Engineer: The target is a helix-turn-helix domain protein from Marivirga tractuosa: MLGQFYLSIVEELLKEYFADVLKEVRLEKGLTQQKLCDLANMERVVLSRIERKISFPSIPTLFRLCVVLGIKPSEIVKKVESRQNKA

The starting nanobody, numbered sequentially along its chain, is: QVQLQESGGGLVMTGGSLRLSCAVSGRISSIIIMAWFRQAPGKEREFVSGMMWSKDLSYSADSVKDRFTISRDKTKNTVYLQMNSLKPEDTAVYYCAADVILLNEGGLSPEGFDYWGQGTQVTVSS

Co-folded model of the target and the binder:
Amino acid sequence: MLGQFYLSIVEELLKEYFADVLKEVRLEKGLTQQKLCDLANMERVVLSRIERKISFPSIPTLFRLCVVLGIKPSEIVKKVESRQNKA
Amino acid sequence: QVQLQESGGGLVMTGGSLRLSCAVSGRISSIIIMAWFRQAPGKEREFVSGMMWSKDLSYSADSVKDRFTISRDKTKNTVYLQMNSLKPEDTAVYYCAADVILLNEGGLSPEGFDYWGQGTQVTVSS
Repeated sequence: MLGQFYLSIVEELLKEYFADVLKEVRLEKGLTQQKLCDLANMERVVLSRIERKISFPSIPTLFRLCVVLGIKPSEIVKKVESRQNKA
Repeated sequence: QVQLQESGGGLVMTGGSLRLSCAVSGRISSIIIMAWFRQAPGKEREFVSGMMWSKDLSYSADSVKDRFTISRDKTKNTVYLQMNSLKPEDTAVYYCAADVILLNEGGLSPEGFDYWGQGTQVTVSS
């Protein structure tokens, strides 16, 4: 009950921060959603839901995106953590 | 970095209502969770109700969930606790608290909250 509430908060913040970080990195690399998904061999709707803060990626999906984006998954996690401190 | 100031406490009869306010100032953008805790004489500080600052996601302890409602007004930077159907066992000092760290090891225990107000007394008489 109380722990479920805390986990819900964590999930909402992670969705928000991951979406913002992934979009920033994608745009920095000059990629559209469609192009990123083509290169990552994934459906555009999956990336769209992530960037719209509706869902967040599974670990395998995060790694696939990071390979295409040329960034370490650990660096994405660092950027996500940094956003809470900048807010 | 975050300052919290409670108000609205007082004496009320059993069955009555009170609305507590917590004025928030400082680095408000860093706040993840706002919560109300209470401490009755001789007891430990206990969680009453909490909510996410950025979204309308809240939770209240089972003992009060039918009677107490947490809310916030982002334009006034204020958190509220609406307390209805008050009982003598609700008598306590009520504290406003803020958590600014994601994945805090203290969670929603008092140890997990970084900033505290000074408290406001609520007394429910028979």

Analyst: All structures and binding effects here are computed, not measured.

Engineer: In the first trial, does L57→R in the binder's CDR2 tend to improve or spoil binding?

Analyst: It is predicted to do neither. A greasy side chain becomes positively charged, but neither version has a reliable placement on the target. The starting design remains the baseline.

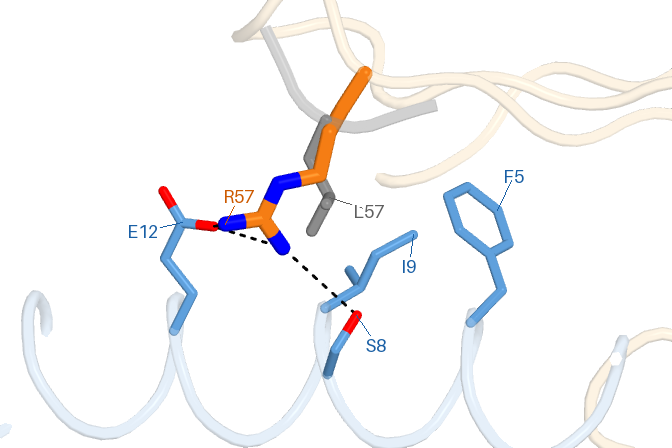
L57→R near target F5, S8, I9 and E12, with the old side chain gray, the new one orange and target residues blue. Each close-up shows one of several predicted models, with close polar atoms joined by dashes; the description keeps to bonds found in a majority of the models.

Engineer: Before I order K55→I, also in CDR2, does it hurt binding?

Analyst: No, it is predicted to be essentially neutral. Swapping a charge for a branched hydrocarbon leaves the pose unresolved, and the baseline stands.

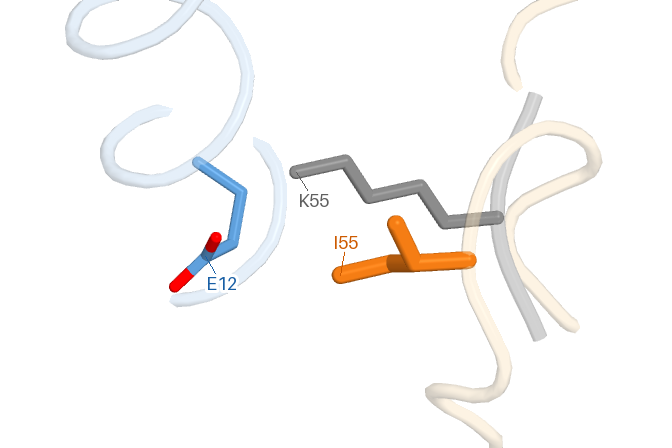
K55→I with target E12.

Engineer: Does L102→S + N104→M in CDR3 reduce affinity?

Analyst: No, predicted affinity stays about the same. One position turns polar and the other hydrophobic, with no dependable contacts before or after. Neither mutation is kept.

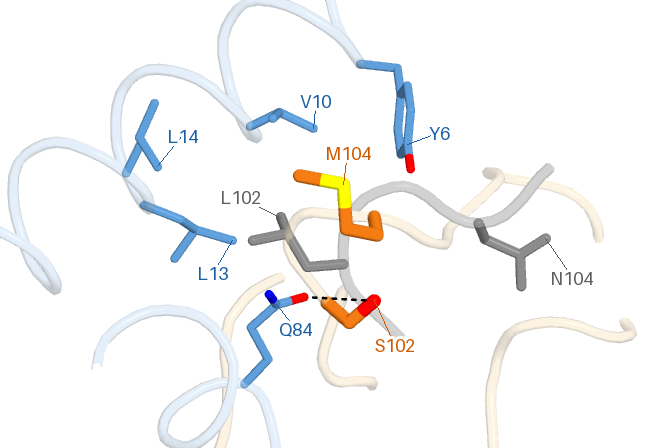
L102→S + N104→M with target Y6, V10, L13, L14 and Q84.

Engineer: Does S58→I + L103→F tend to help or harm?

Analyst: Neither, in the predictions. Extra hydrophobic bulk in CDR2 and CDR3 fails to settle the binder in one place, so the baseline holds.

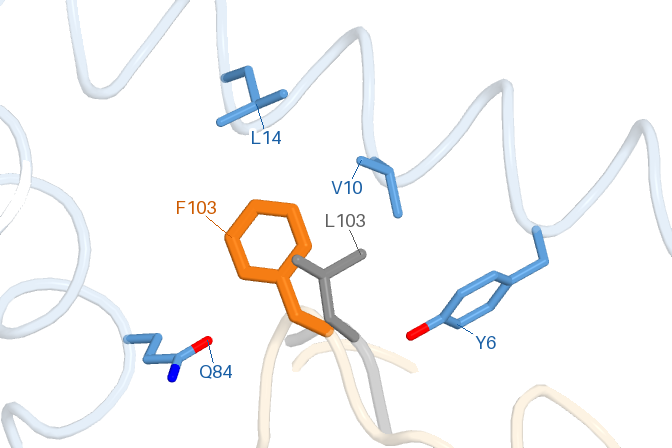
L103→F with target Y6, V10, L14 and Q84.

Engineer: Would S30→G + G107→T hurt binding?

Analyst: No, the computed effect is about neutral. CDR1 gains a flexible glycine and CDR3 loses one, but the docking stays uncertain. Both are dropped.

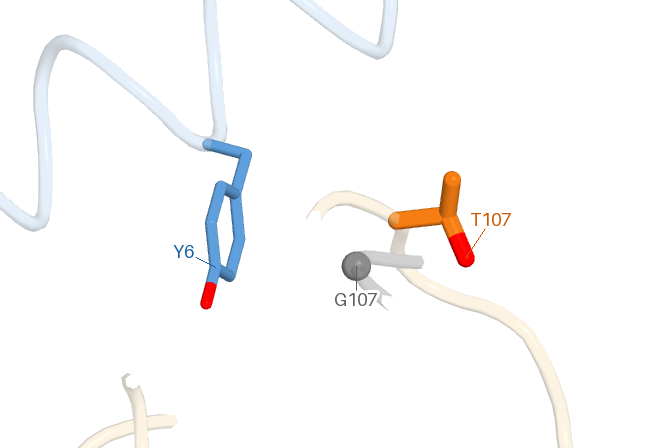
G107→T with target Y6.

Engineer: Does S29→L + L108→V lower affinity?

Analyst: No, modelled affinity is much as it was. A larger side chain in CDR1 and a shorter one in CDR3 still yield no trustworthy pose, and neither carries forward.

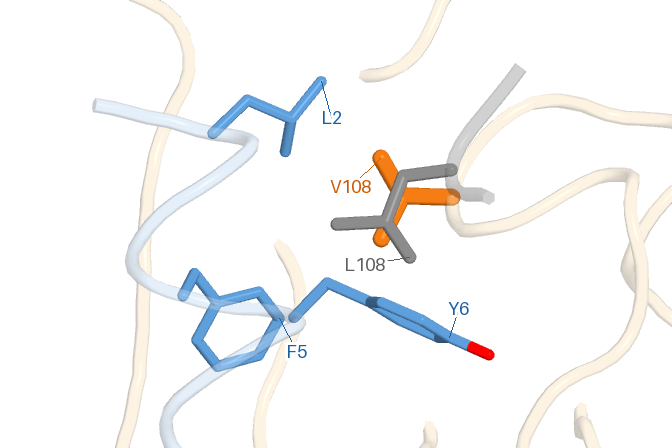
L108→V with target L2, F5 and Y6.

Engineer: Does S29→V + G50→F tend to improve or spoil binding?

Analyst: It is predicted to spoil it, so the baseline stays. A ring replacing glycine in CDR2 might crowd its neighbours, but without a credible pose, contacts cannot explain the loss or assign it to either mutation.

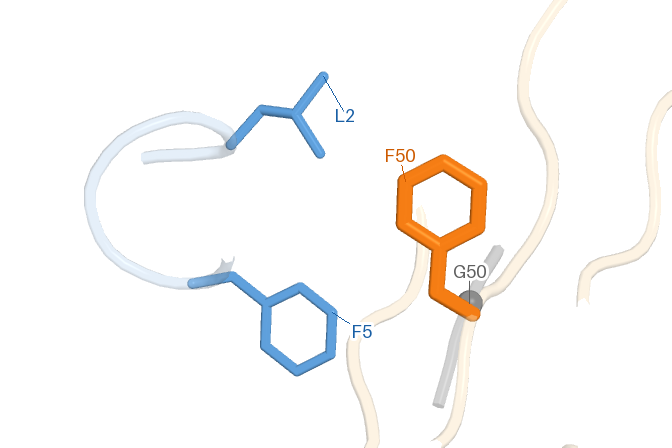
G50→F with target L2 and F5.

Engineer: Before I order Y59→F + L102→V, does it hurt?

Analyst: No, it is expected to be essentially neutral. Removing a hydroxyl in CDR2 and shortening a CDR3 side chain leave the placement undetermined. We keep the baseline.

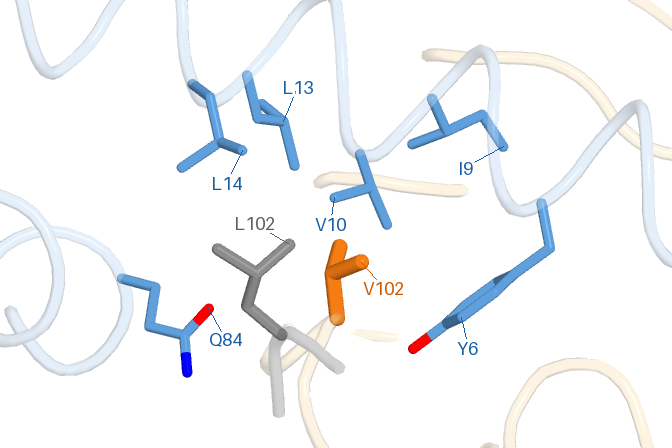
L102→V with target Y6, I9, V10, L13, L14 and Q84.

Engineer: Does L102→W reduce affinity?

Analyst: No, it raises predicted affinity greatly and becomes the baseline. Leucine gave no reliable pose, whereas tryptophan rests against target L13, L14, Y17 and V80 and hydrogen-bonds to the backbone of target E81 and R83. Its broad ring probably anchors CDR3 by covering these hydrophobic helix residues while offering a hydrogen-bond donor, a combination that leucine, valine and serine lack.

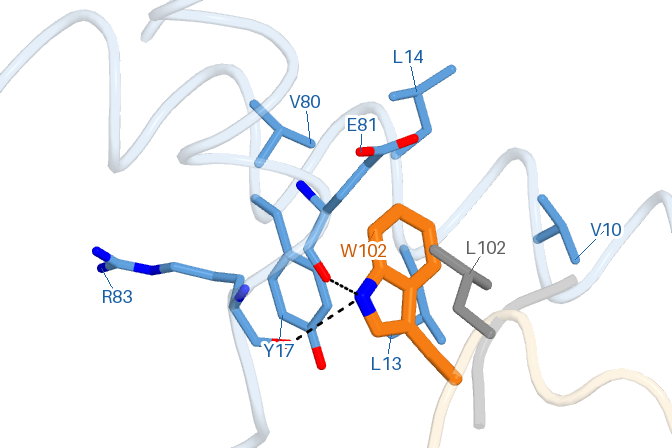
L102→W with target V10, L13, L14, Y17, V80, E81 and R83.

Engineer: Does S58→I + W102→S tend to help or harm?

Analyst: It harms predicted binding badly and is discarded. Binder position 58 only grazes target F5 either way. Serine at 102 gives up the tryptophan's packing and hydrogen bonds, merely brushing target Q84 and N85, and the pose moves. Losing the ring is the likely cause, though this trial does not separate the mutations.

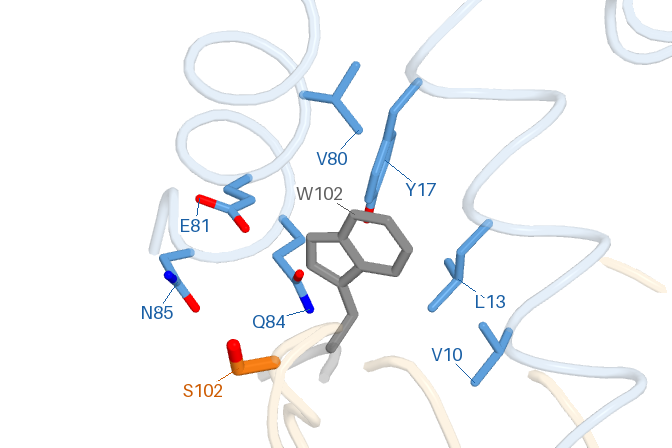
W102→S with target V10, L13, Y17, V80, E81, Q84 and N85.

Engineer: Would S54→R + D99→K hurt binding?

Analyst: No, it is predicted to help, and both join the baseline. Neither old residue had a stable target contact. In CDR2, R54 now forms a salt bridge with target E16 and a hydrogen bond to N85. In CDR3, K99 lies against target Y6.

Binder W102 adds packing on target V10 and a backbone hydrogen bond to Y6, while binder M52 and L57 lose their packing on E12 and S8, respectively. Long, positive side chains plausibly suit a helix bearing glutamates, but the credit belongs to the pair.

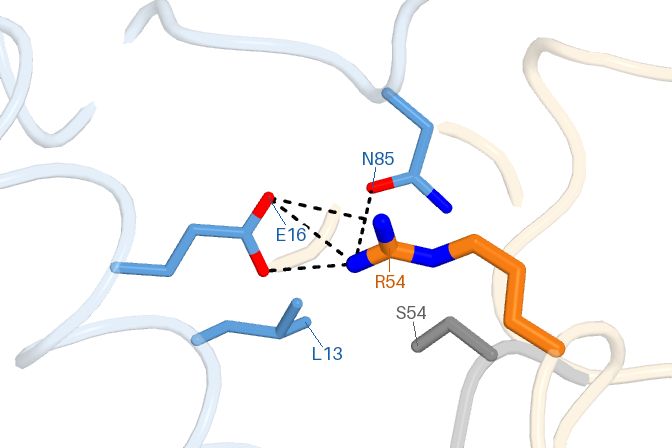
S54→R with target L13, E16 and N85.

Engineer: Does M51→S in CDR2 reduce affinity?

Analyst: No, computed affinity is about unchanged, and it is not kept. Both side chains only skim target F5, which suggests this position contributes little. Binder R54 loses its hydrogen bond to target N85 at no evident cost.

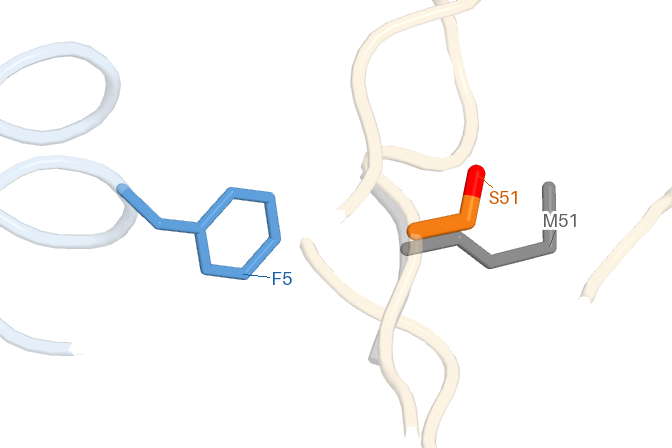
M51→S with target F5.

Engineer: Does I33→V + L57→R tend to improve or spoil binding?

Analyst: It is predicted to improve it, giving a new baseline. In CDR1, I33 packed against target Y6 and I9, while the shorter valine just reaches I9. Binder position 57 trades packing on target F5 and I9 for a hydrogen bond to S8.

Less packing does not readily explain a gain, although arginine may suit the polar S8. L57→R alone was neutral before the binder had a settled pose, so neither mutation can claim this result individually.

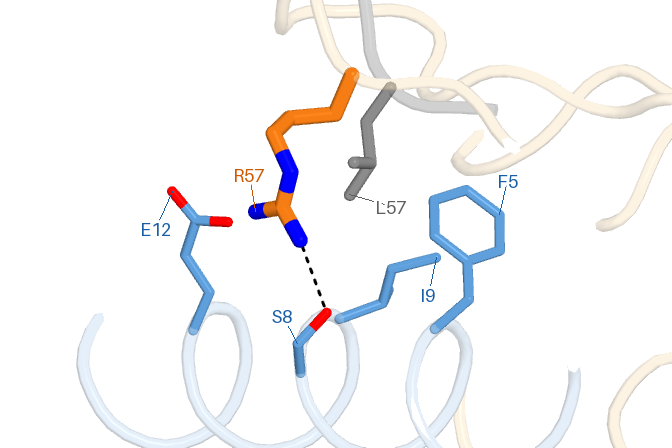
L57→R with target F5, S8, I9 and E12.

Engineer: Before I order N104→S, does it hurt?

Analyst: No, it is essentially neutral in the predictions, and the baseline stands. Either small polar residue makes only glancing contact with target Y6. Binder L103 gains packing on target E81, while binder S29 loses its hydrogen bond to the A87 backbone.

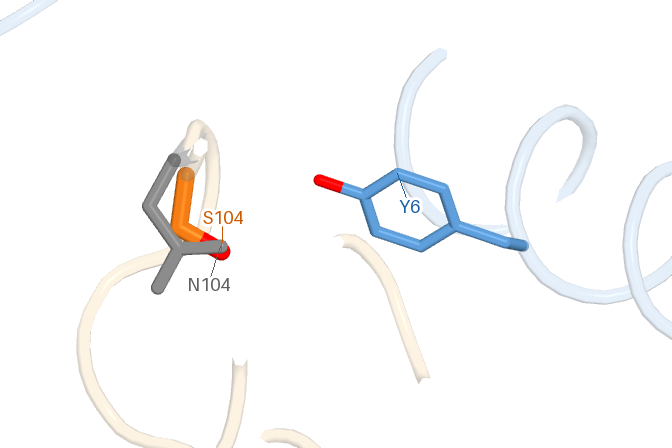
N104→S with target Y6.

Engineer: Does S109→G lower affinity?

Analyst: No, predicted affinity stays about level. This CDR3 position has no lasting target contact with either residue, so the hydroxyl seems dispensable. The baseline keeps serine.

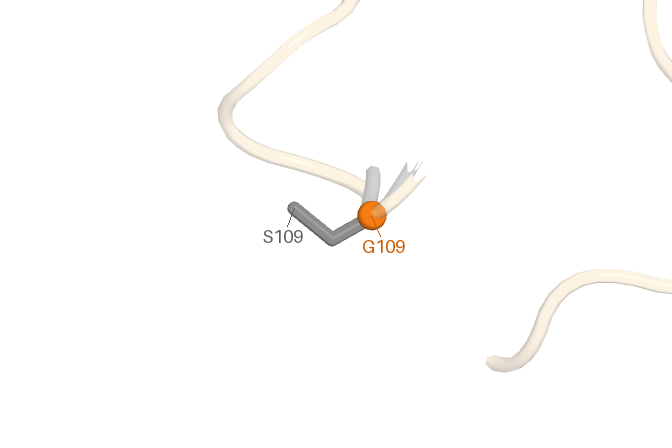
S109→G, with no target residue close enough to draw.

Engineer: Does M52→V + W102→I tend to help or harm?

Analyst: It harms predicted binding severely and is rejected. Binder V52 keeps methionine's contact with target I9 and adds F5. I102 retains the backbone hydrogen bond to target Y6 and packs on Y6, I9, V10 and L13, but loses L14, Y17, V80 and E81, including the bond to E81's backbone.

Binder L103 gains packing and a backbone hydrogen bond with target Q84, while CDR1's S29 and I31 lose their holds on A87 and N85. With two mutations the cause is an inference, but hydrophobicity at 102 seems insufficient without tryptophan's reach and donor.

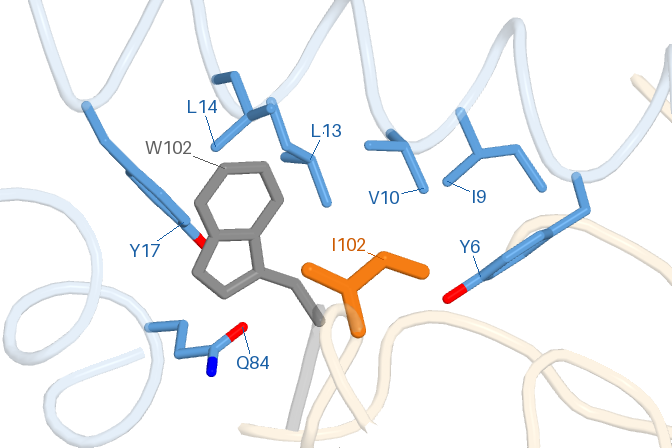
W102→I with target Y6, I9, V10, L13, L14, Y17 and Q84.

Engineer: Would E105→P hurt binding?

Analyst: No, the modelled effect is about neutral, and it is not adopted. Neither residue holds a target contact, and CDR3 appears to tolerate proline's rigidity here. Binder S29's hydrogen bond to the target A87 backbone disappears again, suggesting it matters little.

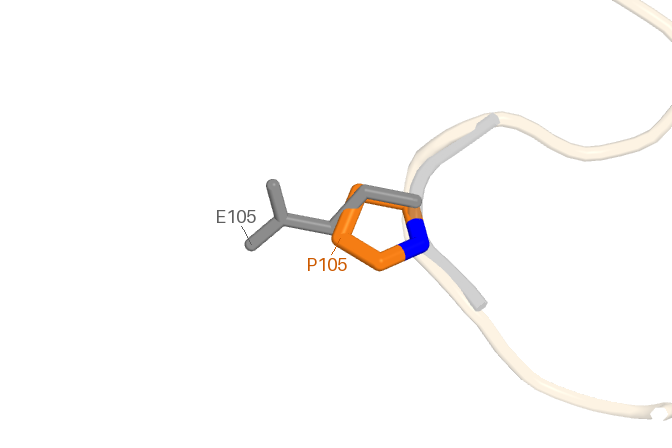
E105→P, with no target residue close enough to draw.

Engineer: Does S58→T + S109→G reduce affinity?

Analyst: No, expected affinity is much the same, so the baseline stays. Threonine brushes target F5 as serine did, and position 109 still has no consistent contact. Binder M52 picks up packing on F5 without apparent benefit.

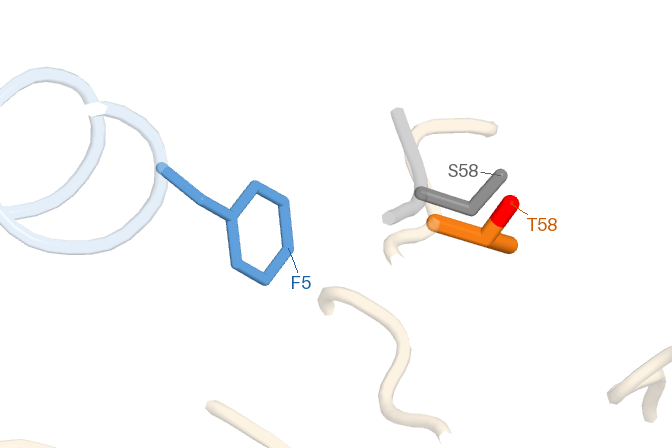
S58→T with target F5.

Engineer: Which design is best overall?

Analyst: The one carrying I33→V + S54→R + L57→R + D99→K + L102→W: QVQLQESGGGLVMTGGSLRLSCAVSGRISSIIVMAWFRQAPGKEREFVSGMMWRKDRSYSADSVKDRFTISRDKTKNTVYLQMNSLKPEDTAVYYCAAKVIWLNEGGLSPEGFDYWGQGTQVTVSS

It is predicted to bind far better than the start, with a moderately confident interface.

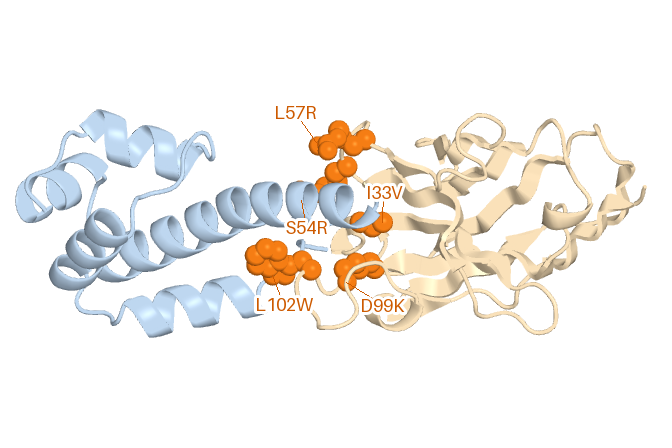
The whole final complex, with the target pale blue, the binder pale orange and side chains that differ from the start as orange spheres.

Engineer: What does this target want from a binder?

Analyst: Above all, the predictions favor tryptophan at binder position 102, spanning target V10, L13, L14, Y17 and V80 and hydrogen-bonding to the E81 backbone. Hydrophobic and aromatic side chains extend that coverage: binder F47, Y59 and L108 cover the patch around target L2, F5 and Y6, while M52 meets I9, L103 meets V10 and I32 meets L13.

Around this core, they favor long, positive side chains, with binder R54 and K55 pairing with target E16 and E12, R57 bonding to S8, and K99 resting on Y6. That support comes from paired mutations and modelled contacts, so it is less certain for any one position.

The changes tried at binder 51, 58, 104, 105 and 109 offer little. The predictions argue against smaller residues at 102 and, more tentatively, against combining S29→V with G50→F.